# Editing a nanobody against integration host factor subunit beta

A phenylalanine on a target helix lay at the heart of this site, between aliphatic helical residues and a neighbouring pair of strands. The target was bacterial integration host factor subunit beta, part of a DNA-bending protein, and the binder was a nanobody, numbered sequentially along its chain. All structures were modelled, and all outcomes were predicted rather than measured.

Target sequence: MKKSQLIDQLVVEMEKMAIETNSKQKTEIARETVNLFFNSIKDAVGAGDRVEIRGFGSFSTKEYGKYVGRNPKTGEKVQVEPKKLPVFRPGRELREQVNENLDK

Starting nanobody: QVQLQESGGGLVQAGGSLRLSCAASGQTFSILIMGWFRQAPGKEREFVALILRIDGSTYYADSVQGRFTISRDNAETTVYLQMNSLKPEDTAVYYCAALAIDLGTRSGISNYWGQGTQVTVSS

A model of the two together, with the target as the first chain:
């Protein structure tokens, strides 16, 4: 599912609810709201903060320090540089829901 | 899942004021839009007001513009509808609604409704 599909679906739901705005304004509202939602998660994770969404999971970062490894072909020591990775930890409800779709 | 609970309905004389509240609970982080709708006896449910969670922008039906104000608390989990200059025509059951991201569904967006609170404006 693409972000644009979420925006389109939000417009569909606004239309079903008969919200009194013109069609262009509904699209603008939907785009702005969906973009800000995902951008706020990206900004928080990028700043090293954790975002927890009850019933869904959490977004955070995991840091890996530098270490000395070995080239498996030559045996020479190599330095592996430190890095940060964004991580998502799914909650129980989402993990259970994924397994409900095993036959699909 | 999002749960919505309205409160603040009641009986008021024409020209009076009333404030409705709607408390959201559950997966409230996923809420994008909250709003108020109303349904008078024998009529279809109609839009009253909405507020965007992200920036607090508000939108109103023409019939209530200038008389009703939607707002939210600092935690953004409760919205209010301040109703001023009430008319008998405002008599209805008022419903709180939310539009939320629901990534566990095929559509990705869900709508949620409260049970409603009665507002009666006597002449």
């Amino acid at each position: 599912m693409k972000k644009s599909q979420l925006i389109d679906q939000l417009v569909v739901e606004m239309e079903k609810m008969a919200i009194e705005t013109n069609s262009k304004q509904k699209t603008e509202i939907a785009r702005e709201t969906v973009n800000l939602f995902f951008n706020s998660i990206k900004d928080a994770v990028g700043a090293g903060d954790r975002v927890e969404i009850r019933g869904f999971g959490s977004f955070s970062t995991k840091e890996y320090g530098k270490y000395v490894g070995r080239n498996p072909k030559t045996g020479e020591k190599v330095q592996v540089e430190p890095k940060k990775l964004p991580v998502f930890r799914p909650g129980r409800e989402l993990r259970e829901q994924v397994n409900e779709n095993l036959d699909k | 899942q999002v749960q919505l609970q309205e409160s603040g309905g009641g009986l008021v004389q024409a020209g009076g004021s009333l404030r409705l509240s709607c408390a959201a609970s559950g997966q409230t982080f996923s809420i994008l839009i909250m709003g108020w709708f109303r349904q008078a006896p024998g009529k279809e449910r109609e839009f009253v007001a909405l507020i965007l969670r992200i920036d607090g922008s508000t939108y109103y039906a023409d019939s209530v513009q200038g008389r009703f104000t939607i707002s939210r608390d600092n935690a953004e989990t409760t919205v209010y509808l301040q109703m001023n200059s009430l008319k008998p025509e405002d008599t209805a059951v008022y419903y709180c609604a939310a539009l939320a991201i629901d990534l566990g569904t095929r559509s990705g967006i869900s709508n949620y409704w409260g049970q409603g609170t009665q507002v009666t404006v006597s002449s």

Each mutant was made from, and compared with, the incumbent, the best design so far.

## Leu32Ala and Leu52Ile

Leu32Ala with Leu52Ile — predicted call: better. In CDR1, Leu32 had rested on target Thr33 and Phe37, whereas alanine only grazed Thr33. In CDR2, position 52 stayed against target Ile29. Binder Leu103 gained target Phe37 and Phe38, so repacking may have helped, though neither edit could be credited alone. Both were carried forward.

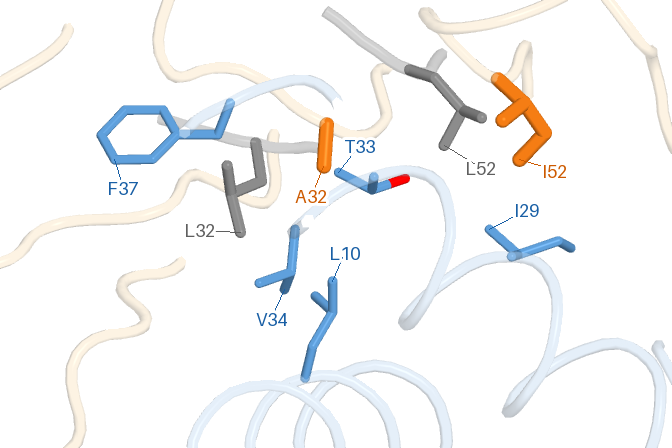
Leu32Ala and Leu52Ile near target Ile29, Thr33 and Phe37, with old side chains gray, new ones orange and target residues blue. In every panel, a dashed line is a polar contact in that particular model; the text follows the consensus of the predictions, so the two can differ.

## Ile101Met and Ser107Ala

This CDR3 mutant was predicted to bind less tightly than the incumbent. Met101 kept isoleucine's contacts with target Val34 and Phe37 and added Leu6, while position 107 still met target Gln9. Methionine's flexibility or the lost serine hydroxyl might have been costly, but the contacts did not explain the decline.

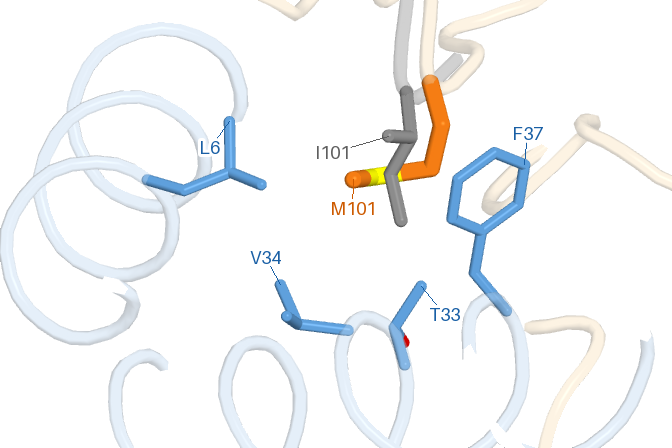
Ile101Met near target Leu6, Val34 and Phe37.

## Phe29Leu and Tyr59Phe

The prediction for Phe29Leu with Tyr59Phe was a setback. In CDR1, Phe29 had covered target Phe37, Val51 and Ile53; leucine met Ser40 instead. In CDR2, Tyr59 had lain against target Thr21 and Ile29; phenylalanine merely brushed Glu20. Either change could have been responsible.

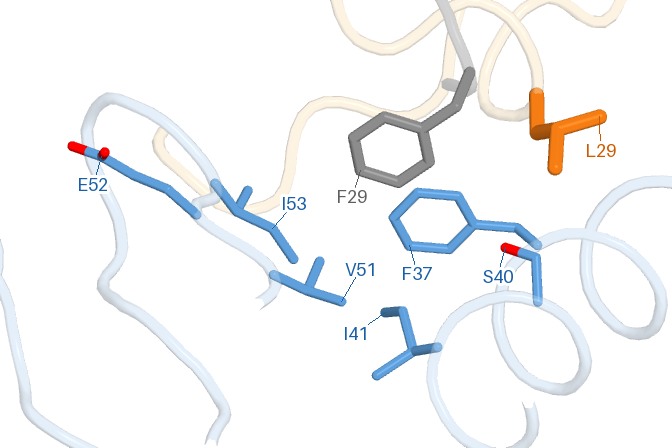
Phe29Leu near target Phe37, Ser40, Val51 and Ile53.

## Leu99Arg

Between the incumbent and Leu99Arg, the prediction favoured neither. This CDR3 leucine had touched target Leu10, Glu13, Met14 and Met17. Arginine retained Met17 and formed a salt bridge with Glu13, apparently trading hydrophobic packing for charge pairing at little net gain. The incumbent stayed.

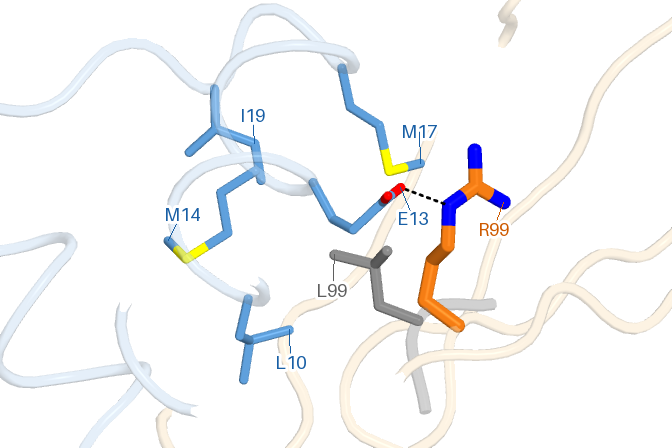
Leu99Arg near target Leu10, Glu13, Met14 and Met17.

## Ile101Trp

Put simply, Ile101Trp loosened the predicted grip. Tryptophan added target Thr33 to Val34 and Phe37, but binder Phe29, Leu99 and Leu103 lost target Phe37, Leu10 and Phe38, respectively. Despite new CDR2 contacts, the bulky ring probably disturbed more packing than it supplied.

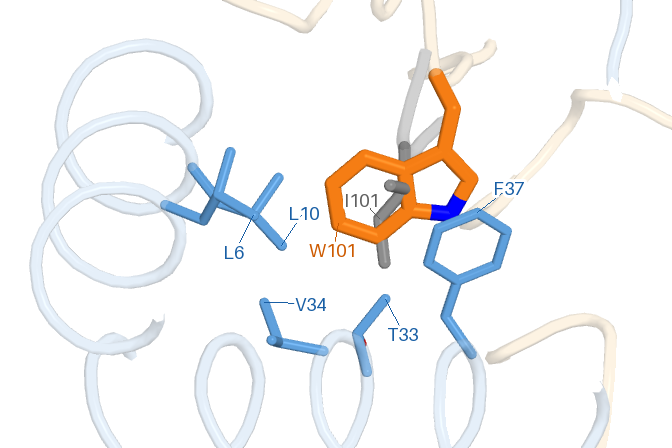
Ile101Trp near target Thr33, Val34 and Phe37.

## Tyr59Thr and Ile109Arg

This mutant was modelled as a worse binder than the incumbent. Thr59 kept target Thr21 but exchanged Ile29 for Glu20. In CDR3, Ile109 had nestled among target Leu6, Gln9, Leu10 and Glu13; arginine found no stable contact, and the binder shifted. A charged side chain plausibly suited that leucine-lined patch poorly, although the edits were not separated.

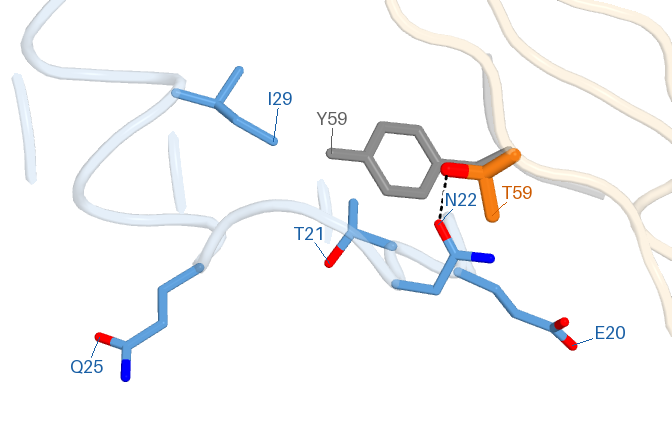
Tyr59Thr near target Glu20, Thr21 and Ile29.

## Ile52Leu and Ile54Leu

Ile52Leu with Ile54Leu — predicted call: no difference. Leu52 made only slight contact with target Ile29, and Leu54 remained on target Leu36. These CDR2 positions seemed to tolerate the change in branching. Neither edit was kept.

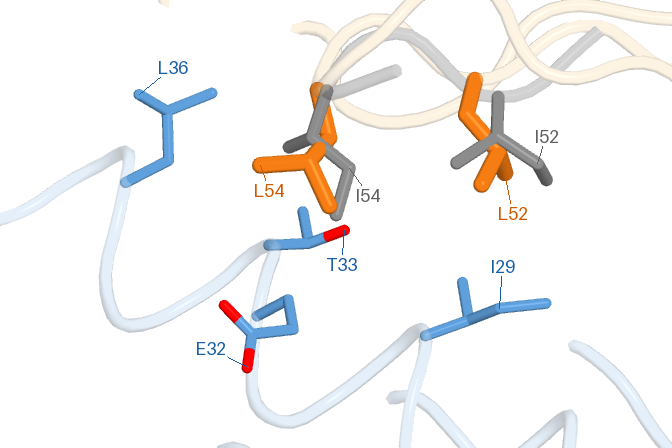
Ile52Leu and Ile54Leu near target Ile29 and Leu36.

## Ile54Ala and Gly108Ile

This mutant was expected to bind about as tightly as the incumbent, which remained in place. Even alanine at 54 reached target Leu36. In CDR3, Gly108 had skimmed target Met1 and Leu6, and isoleucine settled against Met1, but binder Leu103 lost target Phe38 and binder Ser107 lost target Gln9. Gains and losses may have cancelled.

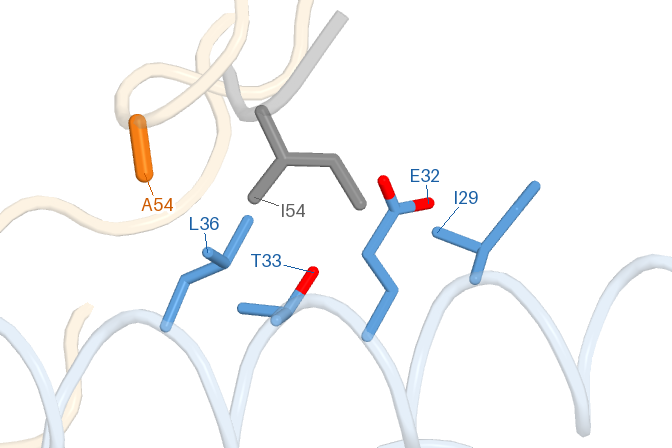
Ile54Ala near target Leu36.

## Ile54Leu

Alone, Ile54Leu was a neutral change in the prediction and was not adopted. Leucine held the same contact with target Leu36, suggesting that the exact aliphatic shape mattered little here.

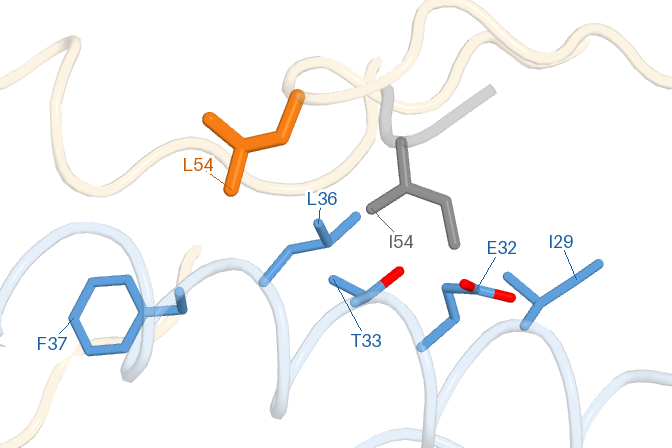
Ile54Leu near target Thr33, Leu36 and Phe37.

## Ile101Glu and Leu103Trp

Of the incumbent and this CDR3 mutant, the better predicted binder was the incumbent, by far. Binder Ile101 and Leu103 had together covered target Val34, Phe37, Phe38 and Phe56. The mutant could not be placed reliably, leaving its contacts unknown. Burying a carboxylate or crowding in an indole could each have spoiled this hydrophobic centre.

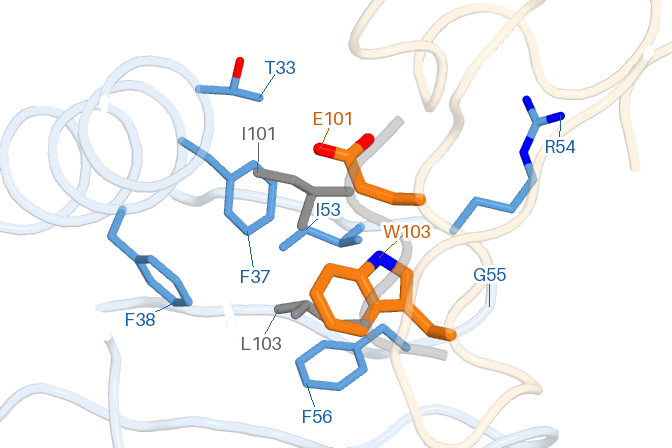
Ile101Glu and Leu103Trp with target Phe37, Phe38 and Phe56.

## Phe29Asp

Phe29Asp tightened the predicted binding and became the incumbent. Aspartate gave up the ring's contacts with target Phe37, Val51 and Ile53 and only grazed Glu52, while binder Ile52 gained target Glu32. These contacts offered no clear explanation, but an aromatic residue at 29 appeared dispensable.

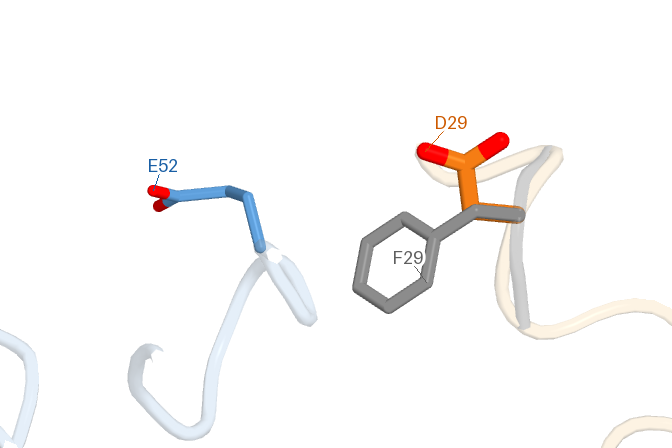
Phe29Asp near target Glu52, with the old binder laid onto the new pose.

## Ala32Leu and Leu103Phe

This mutant was computed to be a better binder than the incumbent, and both edits were kept. Restoring Leu32 recovered packing against target Thr33 and Phe37. Phe103 added target Ile53 to leucine's Phe37 and Phe56, and binder Gln27 gained a hydrogen bond to target Glu93. Fuller coverage of the aromatic patch probably helped, though each edit's share was unknown.

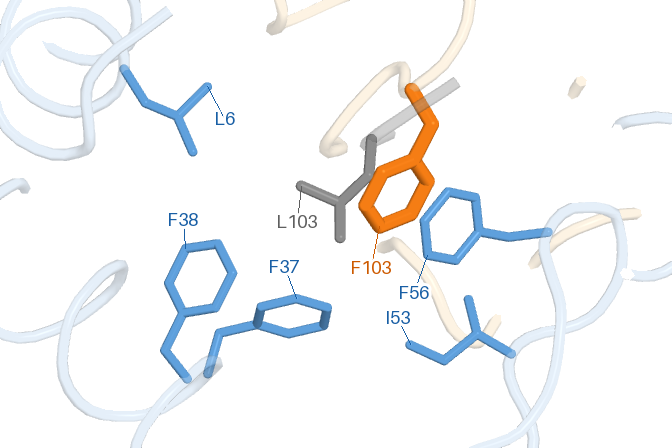
Leu103Phe near target Phe37, Ile53 and Phe56.

## Gly26Arg and Phe103Val

Gly26Arg with Phe103Val — predicted call: worse. In CDR1, arginine remained as marginal to target Arg54 as glycine had been. Val103 retained target Phe56 but lost Phe37 and Ile53. The shorter side chain was the likelier cause, though it was not tested alone.

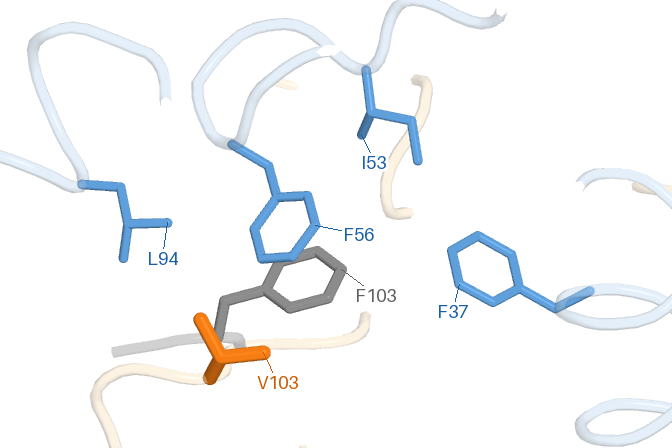
Phe103Val near target Phe37, Ile53 and Phe56.

## Phe103Tyr and Ile109Pro

This mutant was predicted to bind far less tightly than the incumbent. Tyr103 hydrogen-bonded to the backbone of target Arg54 and added Gly55, but left Phe37. Pro109 lost target Glu13, and binder Ile33 lost target Leu10 and Thr33. The hydroxyl may have drawn the ring away, or proline may have distorted CDR3.

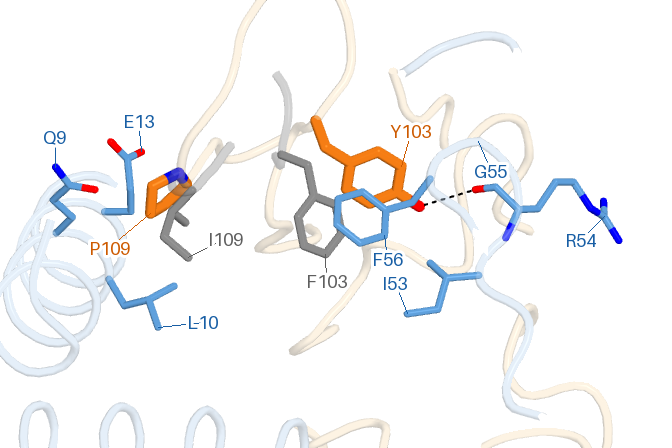
Phe103Tyr and Ile109Pro near target Glu13, Ile53, Arg54 and Phe56.

## Ser107Pro

In summary, Ser107Pro was predicted to be neutral, and it was not kept. Proline touched target Met1 in place of Gln9, while the backbone of binder Ile109 picked up a hydrogen bond to Gln9. The exchange appeared even.

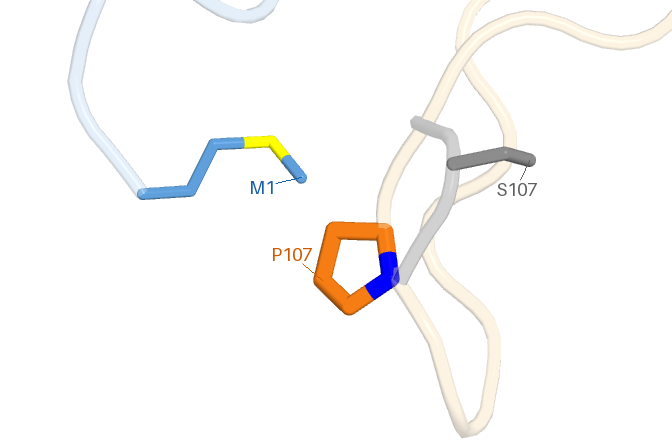
Ser107Pro near target Met1, with the old binder laid onto the new pose.

## Leu99Ile and Ile109Tyr

Between this mutant and the incumbent, the prediction favoured the incumbent. Both positions kept their target partners, and Tyr109 added a hydrogen bond to the backbone of target Leu6. However, binder Gln27 lost target Gly55 and Glu93, and binder Asp55 neared the like-charged target Glu32. These distant changes may have outweighed the new bond.

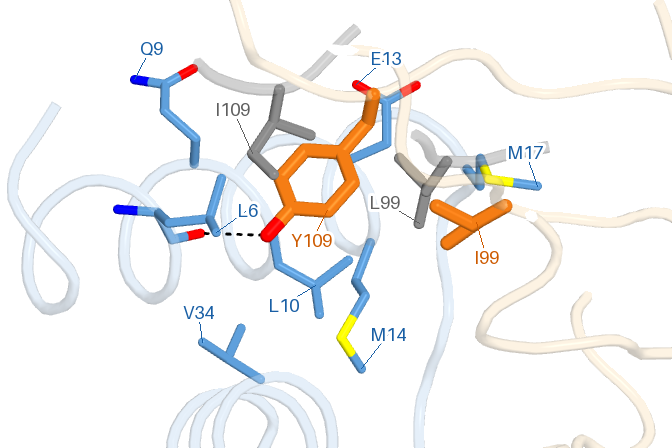
Leu99Ile and Ile109Tyr near target Leu6, Leu10, Glu13 and Met17.

## The resulting design

The best design overall was the Ala32Leu and Leu103Phe mutant, which differed from the start by Phe29Asp, Leu52Ile and Leu103Phe. It was predicted to bind far better than the start, with a confidently modelled interface.

Final nanobody: QVQLQESGGGLVQAGGSLRLSCAASGQTDSILIMGWFRQAPGKEREFVALIIRIDGSTYYADSVQGRFTISRDNAETTVYLQMNSLKPEDTAVYYCAALAIDFGTRSGISNYWGQGTQVTVSS

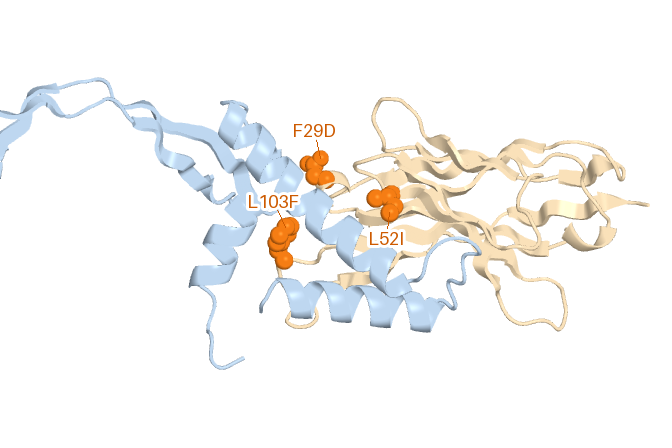
The final complex, with the target pale blue, the binder pale orange and side chains that differ from the start as orange spheres.

## What this target wants

The predictions favoured well-fitted hydrophobic cover around target Phe37, supplied by binder Leu32, Ile101 and Phe103, the last also reaching target Ile53 and Phe56. Along the target helix bearing Leu6, Leu10 and Met17, they favoured isoleucine at binder 109 and accepted leucine or arginine at 99. Binder Tyr59, beside target Thr21 and Ile29, seemed worth keeping, though it was only edited in pairs. Aspartate was preferred to phenylalanine at binder 29, and positions 54 and 107 were permissive.

The predictions argued against tryptophan at binder 101. Less certainly, since the edits came in pairs, they disfavoured methionine or glutamate at 101, valine, tyrosine or tryptophan at 103, and arginine, proline or tyrosine at 109. An added hydrogen bond or salt bridge did not reliably improve predicted binding when packing was lost elsewhere.